The target is a cytidyltransferase-like domain-containing protein from Candidatus Uhrbacteria.

Target sequence: MTRRVLIFGTFDGFDAGHQFVIAEAAKKGSDLVVAVARDTHVQTLKKKNPKNTQEVRAKRVSEDPHVSQVVLSDETLGTYQILDEINPDVIALGFDQDALKTDITQWMHMHNRSIPIETLSYFPE

Starting minibinder sequence: MSRRERIRERVLDLFQEYADRGISAEEMRRRLREEFGEELSDEEFDEFFNYFLAGWSQLGSND

All structures and binding effects here are model predictions, and experiments might show something different.

The first step, L59D+D63K, greatly decreased predicted affinity. In the binder's third helix, L59 had rested against target V42, L45 and K46 while its backbone hydrogen-bonded to T10. At the binder's C-terminus, D63 had formed a salt bridge with target K46. The variant could not be placed reliably on the target. A charge in a greasy site and a lysine facing another lysine were both plausible causes.

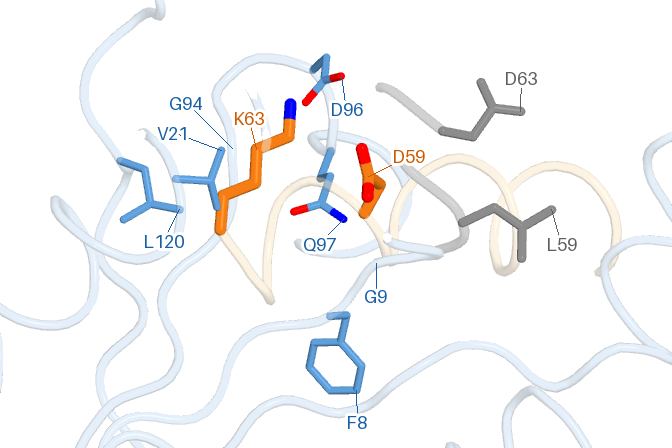
L59D+D63K overlaid on the earlier pose near target F8, G9, D96 and Q97, with old side chains in gray, new ones in orange and target residues in blue. Dashes in these pictures mark polar contacts in a single prediction; only those that persist from model to model count as bonds in the text.

With S57I, computed binding went down. The hydroxyl of binder S57, in the third helix, had hydrogen-bonded to the backbone of target Q97 and L100, and the residue lay against A99 and L100. Isoleucine is bulkier and has no hydroxyl, which may explain why the binding mode became uncertain.

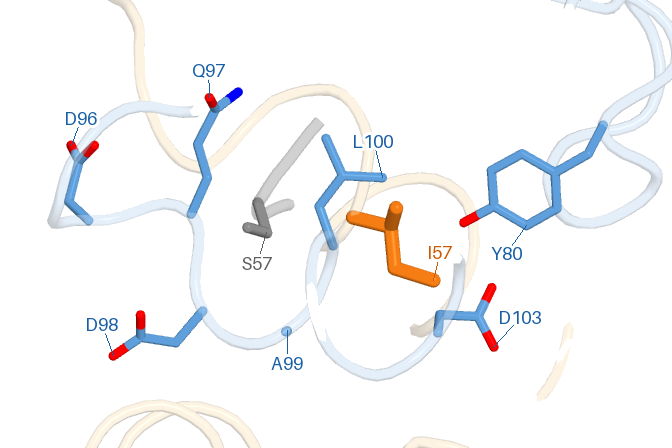
S57I beside target Q97, A99 and L100.

L59H was predicted to destabilize the complex severely. It replaced the leucine that lay against target V42 and L45 with a flat, polar ring, and no dependable pose emerged. Histidine probably matched that nonpolar surface poorly in both shape and chemistry.

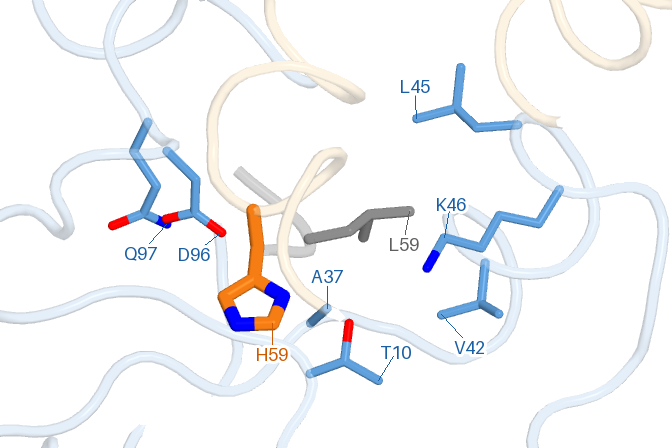
L59H overlaid on the earlier pose, with target T10, V42, L45 and K46.

The modelled interface deteriorated sharply with Q58E. Binder Q58, also in the third helix, had sat against target F8 and L100. Glutamate is nearly the same shape, so the likely problem was burying a negative charge beside those hydrophobic residues, although the variant's position was too uncertain to confirm this.

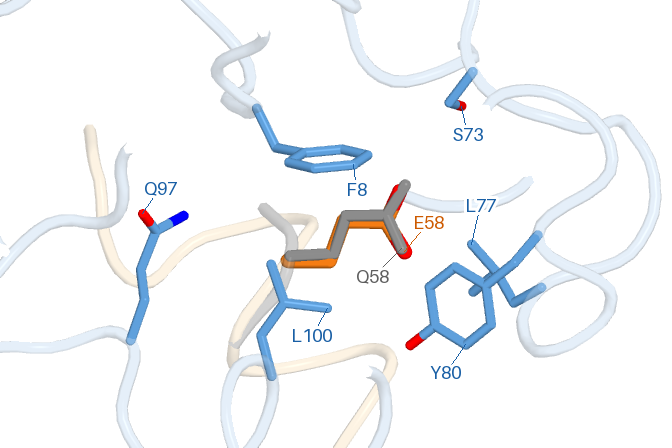
Q58E overlaid on the earlier pose, with target F8, L77 and L100.

Predicted affinity decreased with L12R. From the binder's first helix, L12 had leaned on target T44, L45 and K47. The arginine variant had no well-defined placement. It may have suffered from trading a compact nonpolar contact for a positive charge next to K47.

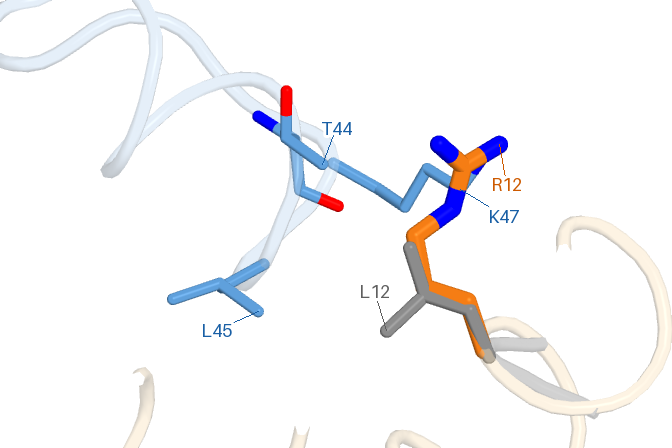
L12R overlaid on the earlier pose, with target T44, L45 and K47.

L12K+L59Q sent computed binding far down. Both binder leucines had touched target L45, and both became polar, with the lysine also bringing a positive charge toward K47. Losing that hydrophobic cover could account for the result, but the pose was unreliable and the two effects could not be separated.

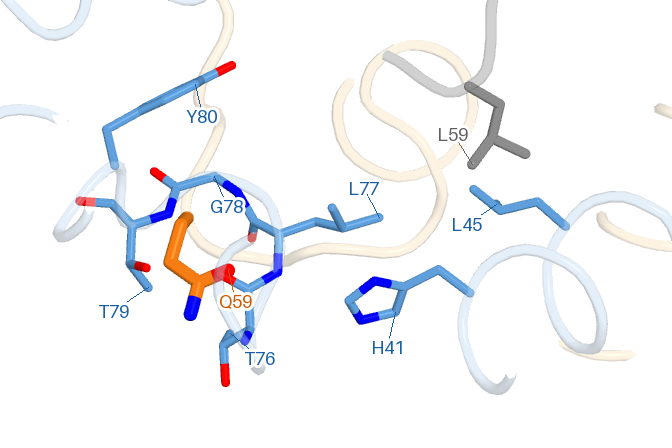
L59Q from L12K+L59Q, overlaid on the earlier pose near target H41, L45 and L77.

E9Y was predicted to destabilize the complex. Binder E9, in the first helix, had formed a salt bridge with target K47, as had nearby D13. Tyrosine cannot supply that charge pairing, and the model no longer settled on a pose, suggesting that D13 alone did not make up for it.

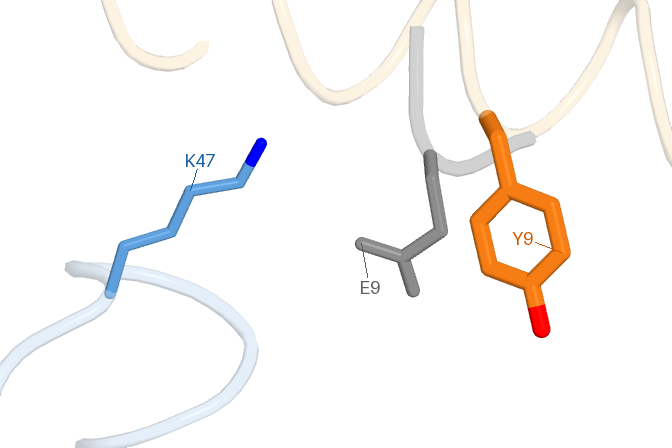
E9Y and target K47.

With Q16V, predicted affinity increased. Binder Q16, in the first helix, had hydrogen-bonded to the backbone of target L45 and K46 and lain along K46 and K47. Valine gave up the hydrogen bonds but still touched both lysines. The contacts alone did not explain the gain, though a small, less flexible nonpolar group may suit the hydrocarbon stems of lysines. The Q16V variant became the best design so far, and later steps built on it.

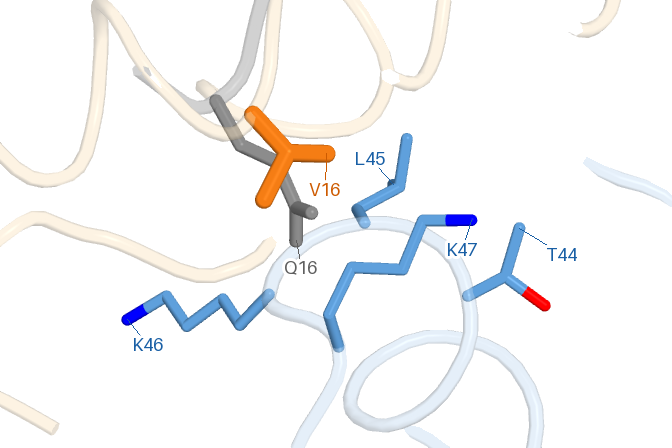
Q16V with target L45, K46 and K47.

Computed binding dropped steeply with Q58I. Isoleucine offered a hydrophobic side chain where the binder's glutamine had met target F8 and L100, yet it yielded no trustworthy pose. Being nonpolar was apparently not enough here, and its short, branched shape may have fitted badly.

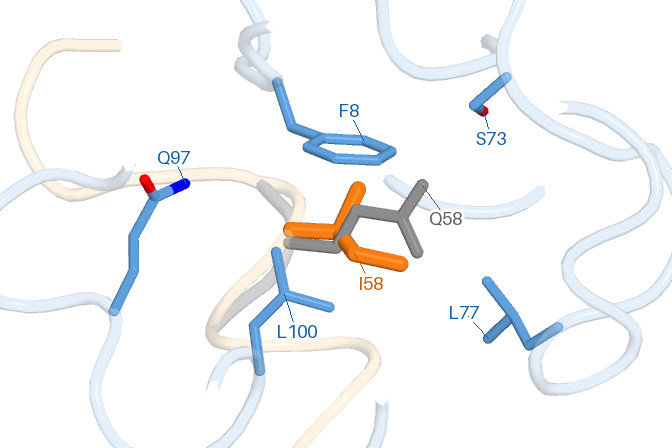
Q58I with target F8, S73, L77 and L100.

L12I+Q58H greatly decreased predicted affinity. In the best design so far, binder L12 only grazed target T44, L45 and K47, while Q58 still lay against F8 and L100. A small polar ring may have been a poor partner for those last two residues, but the placement was uncertain and the change at position 12 could also have contributed.

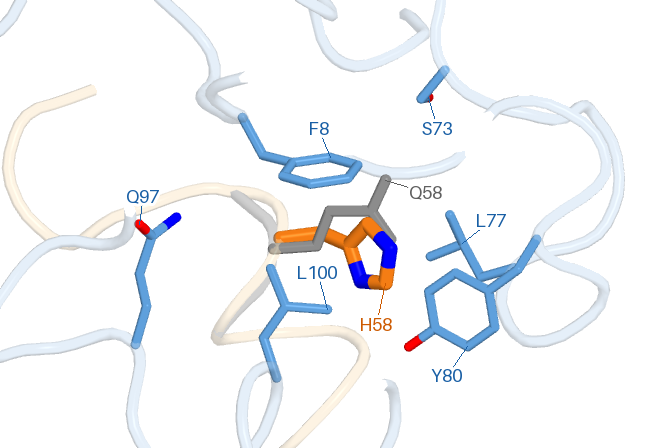
Q58H from L12I+Q58H, with target F8, L77 and L100.

The modelled interface deteriorated badly with F52H+L59V. Binder F52, in the third helix, had only brushed target L45, whereas L59 was nestled among H41, V42, L45 and K46. Valine may have been too short to fill that space, and histidine made position 52 more polar. With two mutations and no reliable pose, neither could be singled out.

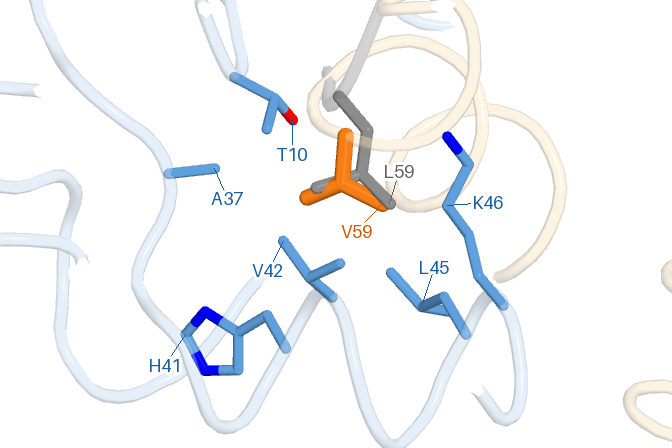
L59V from F52H+L59V, with target H41, V42, L45 and K46.

N62E+D63N left computed binding about the same. In the binder's tail, N62 had hydrogen-bonded to target D15 and H18, and D63 had contacted T10 and D12 and paired with K46. Neither replacement kept a persistent contact with the target, so the original tail interactions seemed to contribute little. The pair was not carried forward.

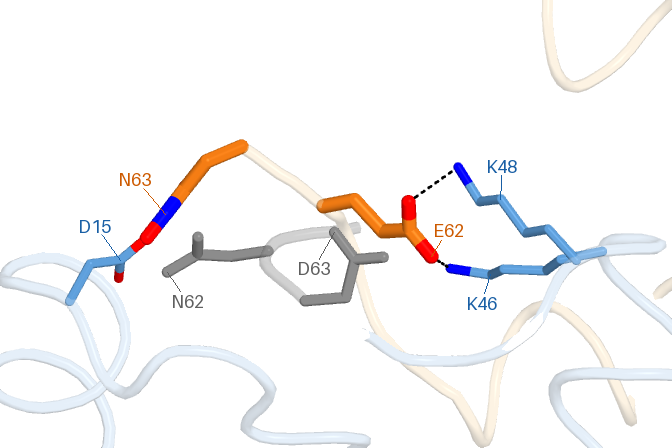
N62E+D63N, with the old binder overlaid on the new pose, near target D15, K46 and K48.

V16D was predicted to destabilize the complex strongly. The binder's valine had rested on target K46 and K47, and the aspartate variant could not be positioned with any certainty. An acid beside two lysines might look attractive, but this spot probably faced their nonpolar stems and the neighboring backbone carbonyls, which would accept valine or neutral glutamine more readily.

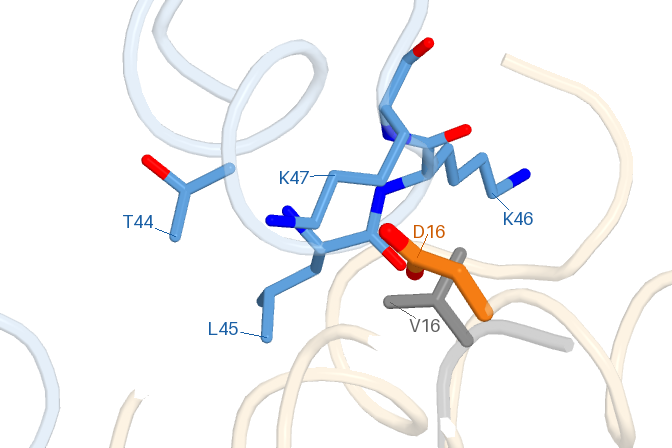
V16D overlaid on the earlier pose, with target L45, K46 and K47.

Predicted affinity decreased with S57V. The binder's valine kept a backbone hydrogen bond to target Q97 and packed against F8, Y80, L100 and I104, but the hydroxyl's bonds to the Q97 and L100 backbone were gone. The binder also shifted. Its L12 and F52 settled against target L45 and its A54 against G78, while V16 left K46 and K47, and L53 left A99. As with isoleucine, added hydrophobic bulk seemed a poor exchange for serine's hydrogen bonds.

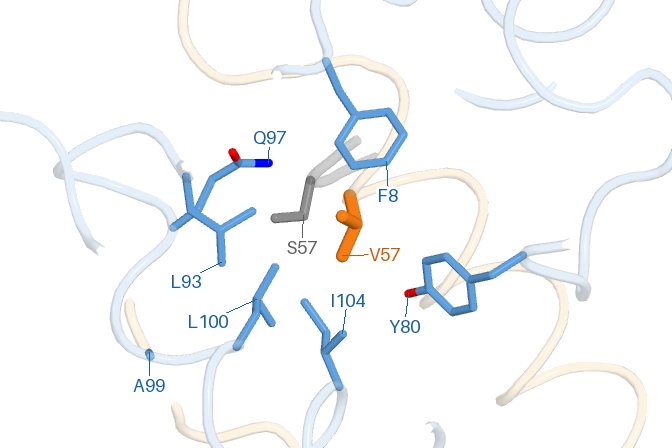
S57V with target F8, Y80, Q97, L100 and I104.

With Q58W, the modelled interface improved. Binder Q58 had packed against only target F8 and L100, whereas tryptophan also reached G9, A35, V36, A37, S73 and L77. Its broad ring system appeared to fill a largely nonpolar pocket that glutamate, isoleucine and histidine were too small to span. Elsewhere, binder W56 gained a hydrogen bond to the target L45 backbone, while Y51 lost its contact with L77 and N62 its bond to D15. The best design so far now carried Q16V+Q58W.

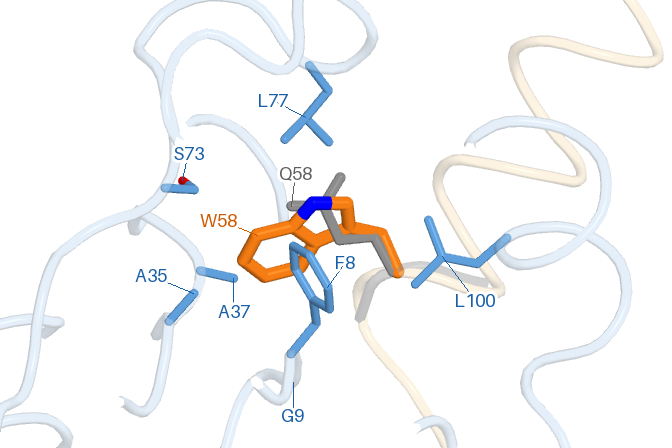
Q58W among target F8, G9, A35, A37, S73, L77 and L100.

Computed binding went down sharply with L12Q. Binder L12 had lain against target L45 and K47. Glutamine still touched K47 and added a hydrogen bond to the T44 backbone, but no longer packed against L45. The hydrogen bonds from binder W56 to target L45 and from binder G60 to target K46 also disappeared. The leucine probably helped seat this whole stretch of the target, which one new polar contact could not do.

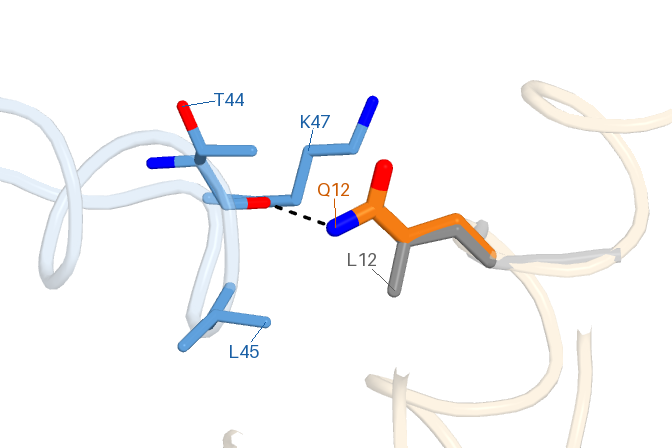
L12Q with target T44, L45 and K47.

I23M+N62R was predicted to stabilize the complex. Binder position 23, in a loop, had no lasting target contact before or after, and by this point N62 had none either. R62 formed a salt bridge with target D15 and lay against G17, H18 and F123, while the backbone of binder D63 gained hydrogen bonds to D12 and H18. The long, positive side chain plausibly anchored the tail, although neither mutation was tested alone. Both were kept.

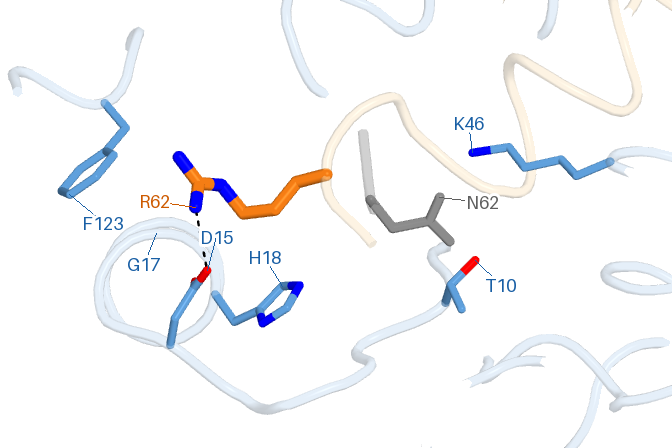
N62R from I23M+N62R, with target D15, G17, H18 and F123.

The best design overall was Q16V+I23M+Q58W+N62R, with a confidently modelled interface and far higher predicted affinity than the starting binder.

Final sequence: MSRRERIRERVLDLFVEYADRGMSAEEMRRRLREEFGEELSDEEFDEFFNYFLAGWSWLGSRD

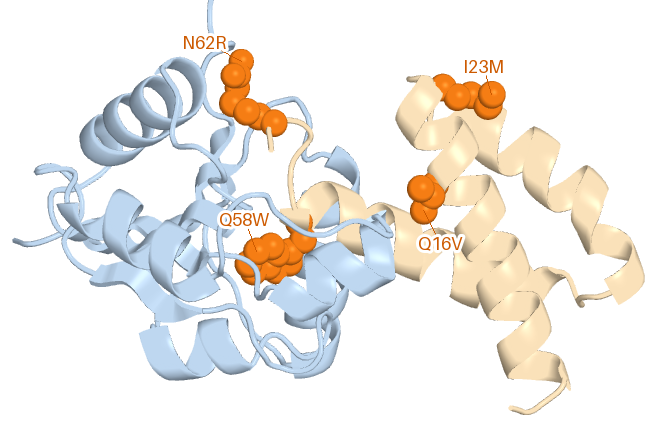
The whole final complex, with the target in pale blue, the binder in pale orange and the side chains that differ from the start as orange spheres.

Taken together, the predictions favored an interface centered on binder positions 57 to 59. Position 57 was best as serine, small and able to hydrogen-bond to the backbone of target Q97 and L100, and branched nonpolar residues did worse. Position 58 favored tryptophan, large enough to fill the pocket lined by target F8, A35, A37, L77 and L100. Position 59 favored leucine against target H41, V42, L45 and K46. Every variant that replaced it fared far worse, though only histidine was tested alone.

On the binder's first helix, the models preferred nonpolar contact with the target's L45 to K47 stretch, from leucine at 12 and valine at 16, together with an acid at 9 to pair with K47. In the tail, they favored a design with arginine at 62 reaching target D15, with the caveat that I23M came with it. The changes to avoid, by these predictions, were acids at 16 or 58, polar or charged residues at 12 or 59, and the loss of the hydroxyl at 57 or the charge at 9.